# Mutating an antibody Fv against arsenate reductase

The target is arsenate reductase from Rhodobacterales: MIIYGLKTCDTCRKAAKALPGAVLRDVREAAVPQPILRAAHQQFGAALVNTRSTTWRTIPEDSRGGDPLELIAQYPAVMKRPLIDAGGTFYLGWGKDVQAALL

The starting Fv, numbered sequentially along each chain (H: heavy, L: light): VH: QVQLVESGGGSVQPGRSLRLSCEASGFTFSNYDMHWVRQPPGKGLEWVSSIEAVDGSTAYADSVKGRFTISRDNARNSLYLQMNSLRLEDTAFYYCAKDEYDDDDDVVYFDYWGQGTLVTVSS VL: QSVLTQPPSASGTPGQRVTISCSGSSSNSDIDSVYWYQQLPGTAPKLLIYRDDKRASGVPDRFSGSRSGTSASLAISGLRSEDEADYYCAAMDDDNAGPGVFGTGTKVTVL

Modelled complex:
């Protein structure tokens, strides 16, 4: 089980602590593999991109409408976190529904 | 200099409506989520509603859901709160707040607030 | 539902140090990163501290914040009469994805 997020993110740390054997992978240190991003985007669509992010605001407005996968590859911090890969089944965030499924 | 100026408060009877406005300046309004927070006189702060910058998604506190509607006009740098079916417990100062997102923690906080506009609901 | 609890009041004389606690409703859980707002009498809240211990622009260094385990703290050293205000902590709501929850508030009185 792999958790893609940030080591400084409170929610990501809560998820890692609650999921024994999960590995928290910091997306600023190592990018999410493109096959993983593609599968996550197919499942979550627009919800995969965090348009509230300060990083999102640094992207030129005419570049924000491009391919979300290329955008996340170039600007990892715009991906919503945590992205949890539980043996090929993906979860996004750490809400009640995700916790009910994984705990 | 960031400024947020609320208007449209006043005294009304229960069941009536008011529309609050917030005029923003000093930042790129269309880039930021905006919020309404209220404070009954002599009481604490209570989040009321939020509206996202990009997709216009809205959220509401349970106490106002179905009665209040948040909206924005990015061309006019304006935030609105339509308050219908007002109740005595809606009496409060209403503040417009600009958020800031902390990418490190994935949390939101309110870095600038307006001065507030008073809404009084009394029979 | 998460609640951030603060003492309802705190007081000191000019020059003293005053501390304000902020704690989550669950004694079993670490508290999230906290923010502090100052509300001077008759005015709107103003951001004072963000991300536990970072001072907002223009905030004097006699204001400091910290977080440890299940609680956070705001300290005011060298208390001045202009520090008489209500102080609110805020943090992310554990039960919701919303913008967070406010603490119960602390009125600081300068004697």
């Amino acid at each position: 089980m792999i958790i893609y997020g940030l080591k400084t993110c409170d929610t990501c740390r809560k998820a890692a602590k609650a999921l024994p054997g999960a590995v928290l992978r910091d997306v600023r240190e190592a990018a999410v593999p493109q096959p993983i991003l593609r599968a996550a985007h197919q499942q979550f669509g627009a919800a995969l991109v965090n348009t509230r992010s300060t990083t999102w605001r640094t992207i030129p407005e005419d570049s924000r409408g491009g391919d979300p996968l290329e955008l996340i590859a170039q600007y990892p911090a715009v991906m919503k976190r945590p992205l949890i890969d539980a043996g090929g089944t993906f979860y996004l965030g750490w809400g009640k529904d995700v916790q009910a499924a994984l705990l | 200099q960031v400024q947020l100026v609320e208007s449209g408060g006043g005294s009304v009877q229960p069941g009536r409506s008011l529309r609050l406005s917030c005029e923003a300046s000093g930042f790129t309004f269309s880039n930021y989520d905006m919020h309404w927070v209220r404070q009954p006189p002599g009481k604490g702060l209570e989040w009321v509603s939020s509206i996202e910058a990009v997709d216009g998604s809205t959220a509401y506190a349970d106490s106002v859901k179905g009665r209040f509607t948040i909206s924005r006009d990015n061309a006019r740098n304006s935030l609105y709160l339509q308050m219908n079916s007002l109740r005595l417990e809606d009496t409060a100062f209403y503040y417009c707040a600009k958020d800031e997102y902390d990418d490190d923690d994935d949390v939101v906080y309110f870095d600038y607030w307006g001065q507030g506009t008073l809404v009084t609901v009394s029979s | 539902q998460s609640v951030l609890t603060q003492p309802p009041s705190a007081s000191g004389t000019p020059g003293q140090r005053v501390t304000i606690s902020c704690s989550g409703s669950s004694s079993n859980s670490d508290i999230d990163s906290v923010y502090w707002y100052q509300q001077l009498p008759g005015t709107a809240p103003k951001l004072l501290i963000y991300r536990d211990d970072k001072r907002a622009s223009g905030v004097p260094d006699r204001f400091s914040g910290s977080r440890s385990g299940t609680s956070a703290s705001l300290a005011i050293s060298g208390l001045r009469s202009e520090d008489e205000a209500d102080y609110y902590c805020a943090a992310m709501d554990d039960d919701n994805a919303g913008p967070g929850v406010f603490g119960t508030g602390t009125k600081v009185t300068v004697l």

Every complex here is modeled, so the structures and binding outcomes are predictions, not measurements.

## CDR-H3 and its light-chain neighbors

The first variant, H:D99Y with L:S33N, gives a predicted loss of affinity. In the parent, H:Asp99 forms a salt bridge with target Arg52, and L:Ser33 hydrogen-bonds to target Asp10. The variant has no reliable docked structure, so its new contacts are unknown. Tyrosine cannot supply the negative charge, but either mutation could be responsible.

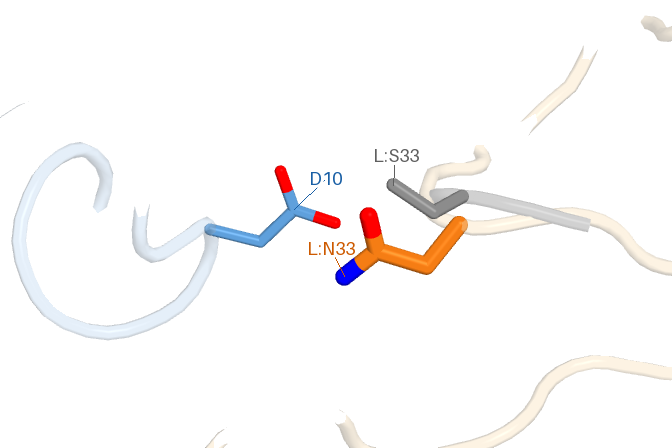
L:S33N beside target Asp10, overlaid on the parent's pose, with the old side chain gray, the new one orange and target residues blue. Throughout, dashed lines are the polar contacts of just the one model drawn; the description keeps to bonds found in a majority of the models.

On its own, H:D99N decreases the predicted affinity. Again the model cannot place the binder with confidence. Asparagine keeps nearly the shape of aspartate while dropping its charge, which suggests that the salt bridge to target Arg52 is what matters here.

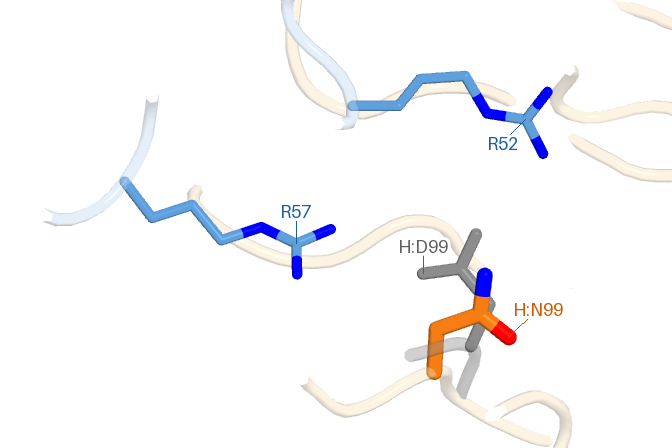
H:D99N overlaid on the parent's pose, with target Arg52 and Arg57.

Versus the parent, the variant with H:D103Y and H:D104V is probably the weaker binder. H:Asp103 normally hydrogen-bonds to target Ser53 and Thr55 and to the backbone of Thr54 and Thr55, while its own backbone bonds to Arg81. H:Asp104 pairs with target Arg28 and uses its backbone to bind Thr8 and Cys9. Both carboxylates go at once and no dependable pose emerges, so I can't divide the blame.

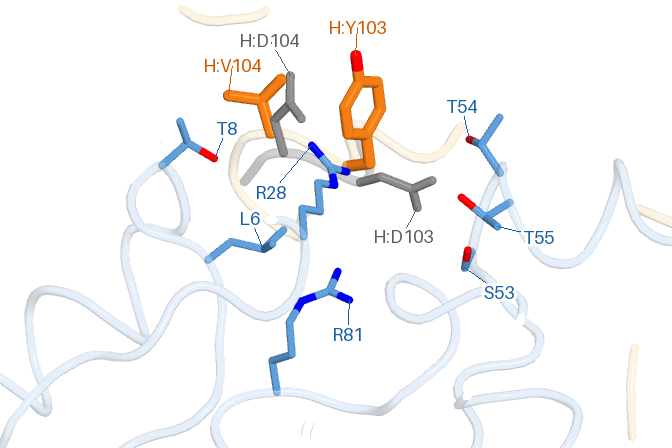
H:D103Y and H:D104V overlaid on the parent's pose, with target residues including Arg28, Ser53, Thr54 and Thr55.

Predicted binding after H:D103A alone is weaker. The pose is again uncertain, yet alanine is hardly likely to clash. The likelier problem is the missing carboxylate, which suits the hydroxyls and backbone NH groups at target Ser53 to Thr55, where a helix begins. The starting design remains the parent.

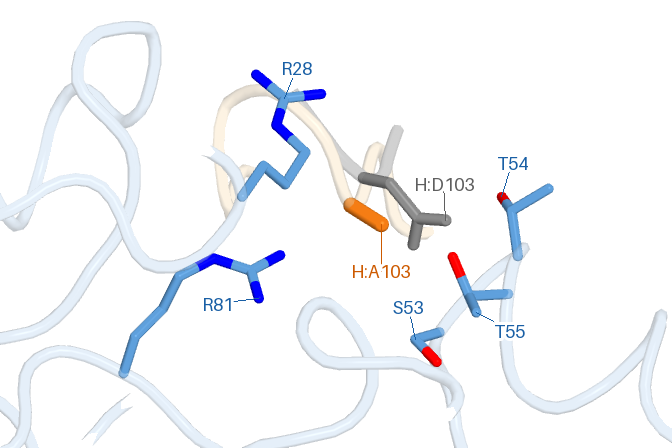
H:D103A with target Arg28, Ser53, Thr54, Thr55 and Arg81.

H:D105T makes predicted binding much stronger. H:Asp105 sits close to target Asp10, putting like charges together. Threonine removes that repulsion, and its backbone now hydrogen-bonds to the backbone of Asp10. Presumably the loop can settle against the target once the charge is gone. This variant becomes the parent.

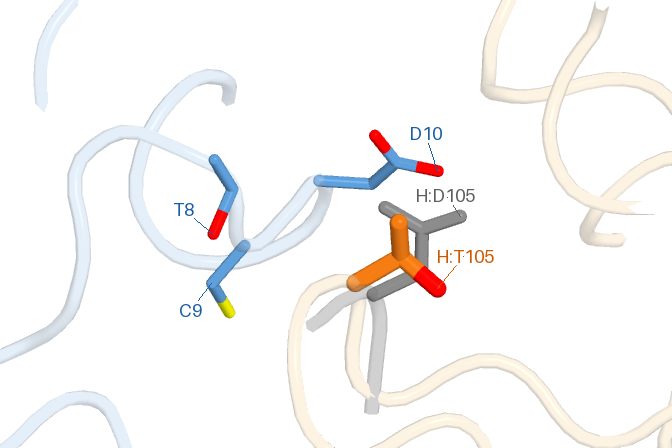
H:D105T with target Thr8, Cys9 and Asp10.

What H:T105V with L:S33Y produces in the model is weaker binding. H:Val105 rests against target Thr8 but loses the backbone bond to Asp10, and H:Asp104 loses its backbone bond to Cys9. L:Tyr33 keeps a backbone bond to target Asp10, packs against it and reaches the Thr8 backbone, but lacks serine's side-chain bond to Asp10. Either mutation may have nudged the loop out of position.

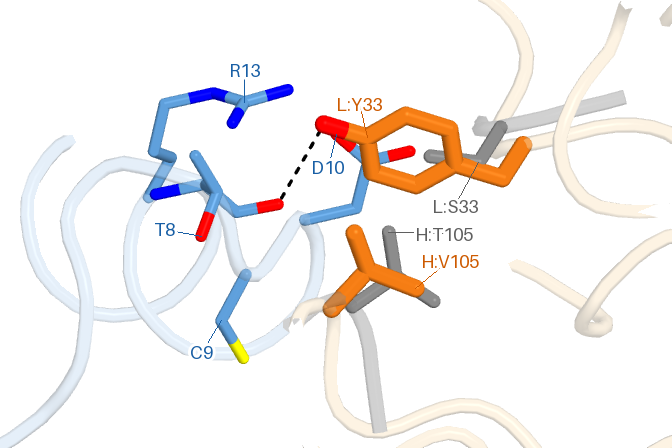
H:T105V and L:S33Y with target Thr8, Cys9, Asp10 and Arg13.

Variant H:T105L comes out as a predicted affinity loss. Leucine only grazes target Thr8, Cys9 and Asp10, and the backbone bond to Asp10 disappears. Elsewhere, L:Asp95 picks up contact with target Lys96. Being uncharged is evidently not enough at H:105, and my reading is that a small polar side chain fits best. H:Thr105 stays.

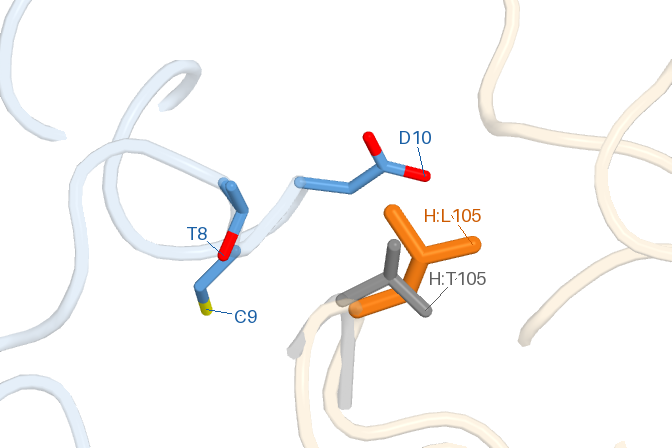
H:T105L with target Thr8, Cys9 and Asp10.

Together, H:D106Y and L:D32W lower the computed affinity. H:Tyr106 still packs against target Cys9, leans on Arg81 and hydrogen-bonds to Asn50 and the Arg81 backbone, but the salt bridge to Arg81 is gone. L:Trp32 escapes the repulsion from target Asp10, yet gives up the salt bridge to Lys14 and makes only glancing contact with Asp10 and Arg13. The new contacts apparently don't repay the lost charge pairs.

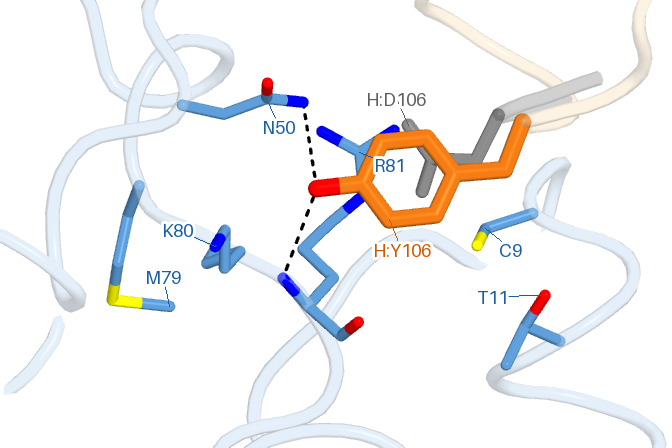
H:D106Y with target residues including Cys9, Asn50 and Arg81.

## The heavy-chain loops around target Arg52 to Arg57

Compared with the parent, the H:N31E plus H:D103Q variant is predicted to be a far weaker binder. H:Glu31 keeps the backbone bond that asparagine makes to target Arg57, without adding a salt bridge. H:Gln103 still hydrogen-bonds to target Thr54, Thr55 and Arg81, but loses Ser53 and the close packing. A longer, neutral side chain may fit poorly here, in line with the alanine result, though H:Glu31 could contribute too.

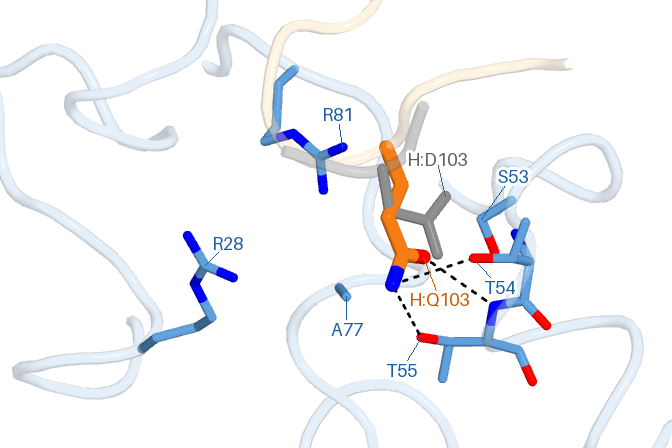
H:D103Q with target residues including Ser53, Thr54, Thr55 and Arg81.

Modeled binding after H:D33E with H:D103Y is much weaker. In the parent, H:Asp33 forms a salt bridge with target Arg52. This variant yields no trustworthy pose, so whether glutamate keeps that pairing is unknown. It also removes the H:Asp103 carboxylate, and every variant that does so has ranked below its parent.

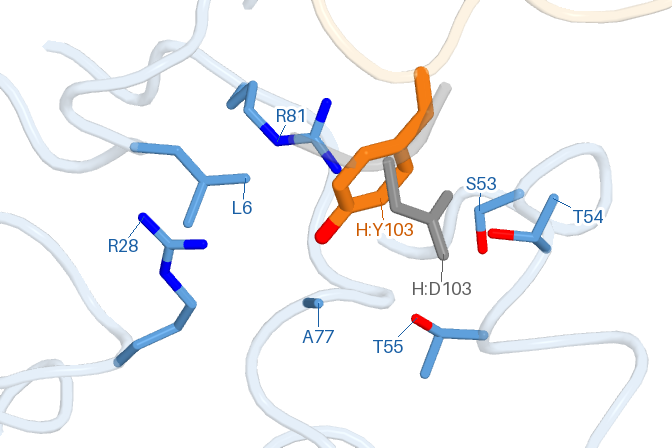
H:D103Y with target residues including Arg28, Ser53, Thr54, Thr55 and Arg81.

H:Y101W with L:D95K makes predicted binding stronger. H:Trp101 packs against target Arg52 but, in this model, lacks tyrosine's contacts with Asn50, Ser53 and Thr54. L:Asp95 only brushes target Lys96 in the parent, and L:Lys95 has no consistent partner. Nearby, H:Tyr32 gains a hydrogen bond to target Arg57 as H:Asn31 loses its own, H:Asp33 packs against Arg52, and H:Glu100 against Thr54.

A broad indole ring is a good partner for arginine, but the contacts don't clearly explain the gain, and neither mutation is tested alone. Both carry forward.

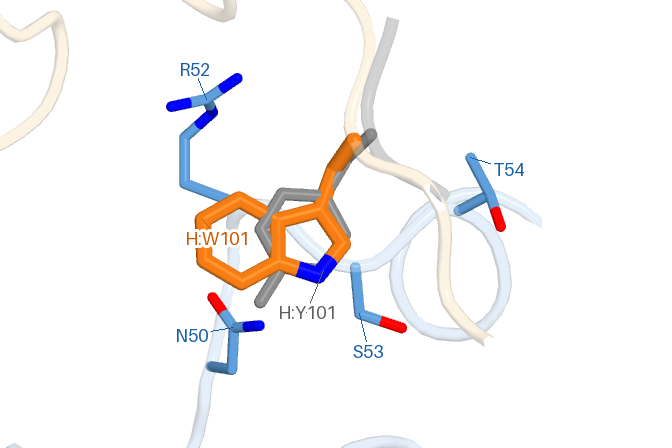
H:Y101W with target Asn50, Arg52, Ser53 and Thr54.

The model's result for H:E52R with L:N96D is weaker binding. Neither position holds a persistent contact in the parent. L:Asp96 still has none, while H:Arg52 just reaches the target's own Arg52, a potentially repulsive pairing. L:Asp30 gains a salt bridge to target Lys17, but L:Asp94 loses its bridge to Lys14 and L:Met92 comes away from Asp10. The cost could lie in either chain, and both mutations are dropped.

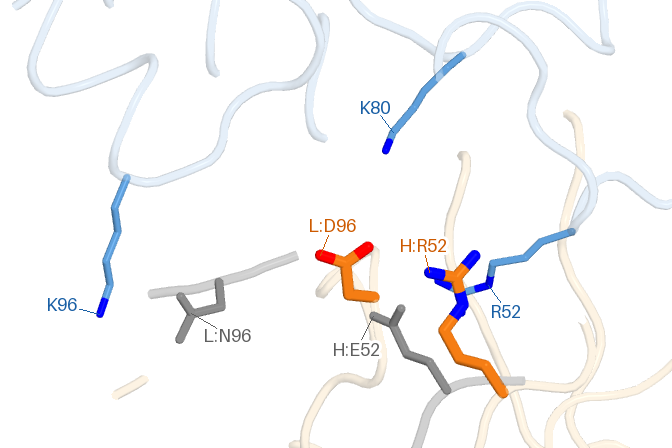
H:E52R and L:N96D with target Arg52, Lys80 and Lys96.

Variant H:N31L with H:D33T brings a predicted affinity gain. H:Asn31 has no stable contact in this parent, whereas leucine packs against target Arg57 and Arg64, whose long side chains offer some nonpolar surface. H:Thr33 trades aspartate's salt bridge with target Arg52 for a hydrogen bond and keeps the packing. H:Glu52 now packs and forms a salt bridge with that arginine, and H:Val54 meets target Thr51. H:Glu100 and H:Asp103 each give up a contact with target Thr54.

So target Arg52 changes acidic partners, which may be why H:Asp33 can be spared. The pair shares the credit and enters the parent.

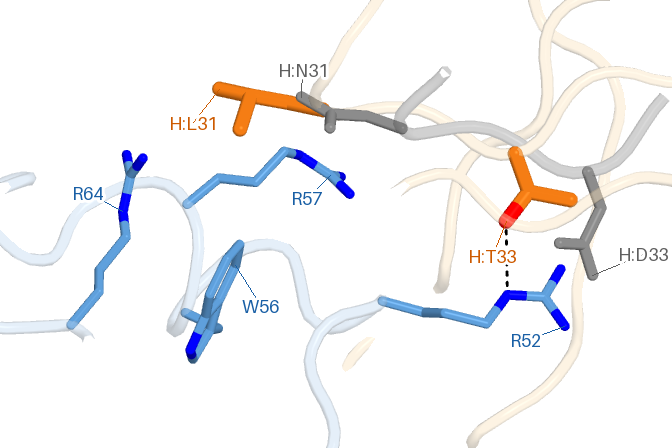
H:N31L and H:D33T with target Arg52, Trp56, Arg57 and Arg64.

H:T33E decreases the binder's predicted affinity. Glutamate restores a salt bridge to target Arg52, but both H:33 and H:Glu52 stop packing against that residue. H:Tyr32 loses its hydrogen bond to target Arg57 and L:Met92 its contact with Lys14, although H:Leu31 gains a backbone bond to Arg57. The longer side chain probably disturbs the fit by more than its charge is worth, so H:Thr33 stays.

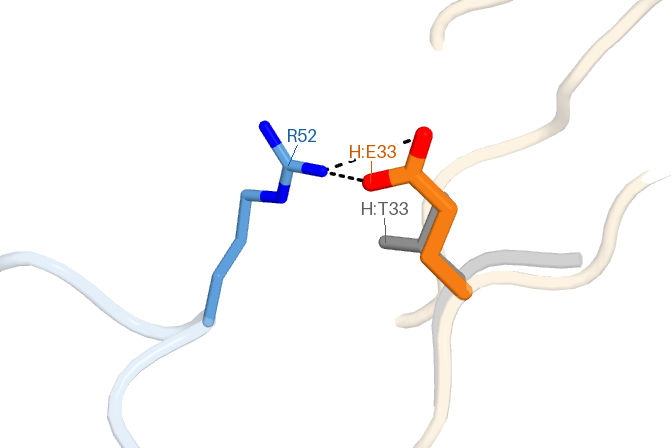
H:T33E with target Arg52.

## The patch at target Asp10 and Lys14

Against the parent, the variant with H:T105S and L:D32E is probably about as good a binder. H:Ser105 keeps the backbone bond to target Asp10, as expected if a small polar residue suits this spot. L:Glu32 keeps the salt bridge to target Lys14 and now packs against it, leaving behind both the contact with Asp10 and the repulsion. With no clear net benefit, the parent is unchanged.

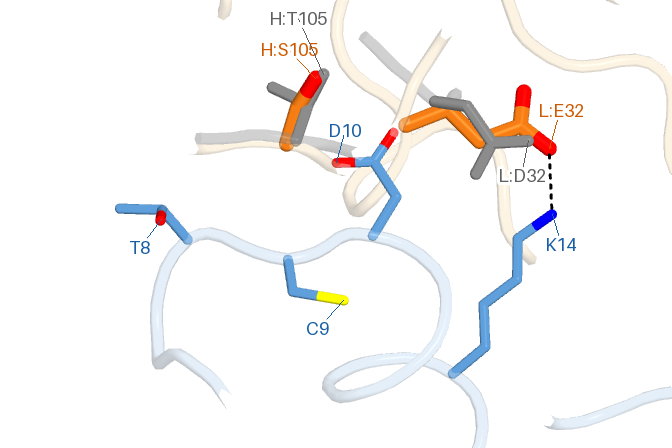
H:T105S and L:D32E with target Thr8, Cys9, Asp10 and Lys14.

## What the target wants from a binder

The best design carries H:N31L, H:D33T, H:Y101W, H:D105T and L:D95K. It has a confidently modeled interface and is predicted to bind far better than the starting Fv.

Its sequence: VH: QVQLVESGGGSVQPGRSLRLSCEASGFTFSLYTMHWVRQPPGKGLEWVSSIEAVDGSTAYADSVKGRFTISRDNARNSLYLQMNSLRLEDTAFYYCAKDEWDDDTDVVYFDYWGQGTLVTVSS VL: QSVLTQPPSASGTPGQRVTISCSGSSSNSDIDSVYWYQQLPGTAPKLLIYRDDKRASGVPDRFSGSRSGTSASLAISGLRSEDEADYYCAAMDDKNAGPGVFGTGTKVTVL

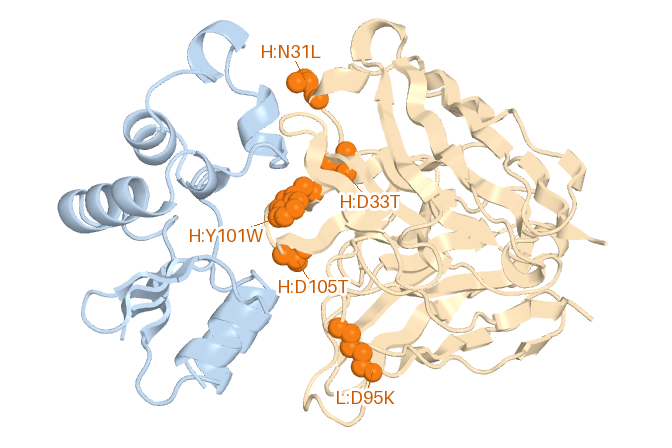
The whole final complex, with the target pale blue, the binder pale orange and side chains that differ from the start as orange spheres.

The predictions favor an acidic CDR-H3 with each charge facing a suitable partner. H:Asp99 at target Arg52 and H:Asp103 at Ser53 to Thr55 have the firmest support, since single mutations at either lower predicted affinity. H:Asp104 at target Arg28, H:Asp106 at Arg81, L:Ser33 at Asp10 and an acid at L:32 facing Lys14 also look worth keeping, though they are only changed in pairs. H:Glu100 and L:Asp94, never mutated, pair with target Arg57 and Lys14.

At H:105, beside target Asp10, the models prefer a small neutral hydroxyl residue, threonine or probably serine, that preserves the backbone hydrogen bond. Around the target's arginines they also favor packing, with H:Trp101 and H:Thr33 at Arg52, backed by H:Glu52, and H:Leu31 at Arg57 and Arg64. Those mutations arrive in pairs, so their individual value is less certain.

The predictions argue against aspartate or a hydrophobic residue at H:105, glutamate at H:33 even when it forms a salt bridge, and, more tentatively, a positive charge at H:52 or aromatic rings in place of the paired aspartates.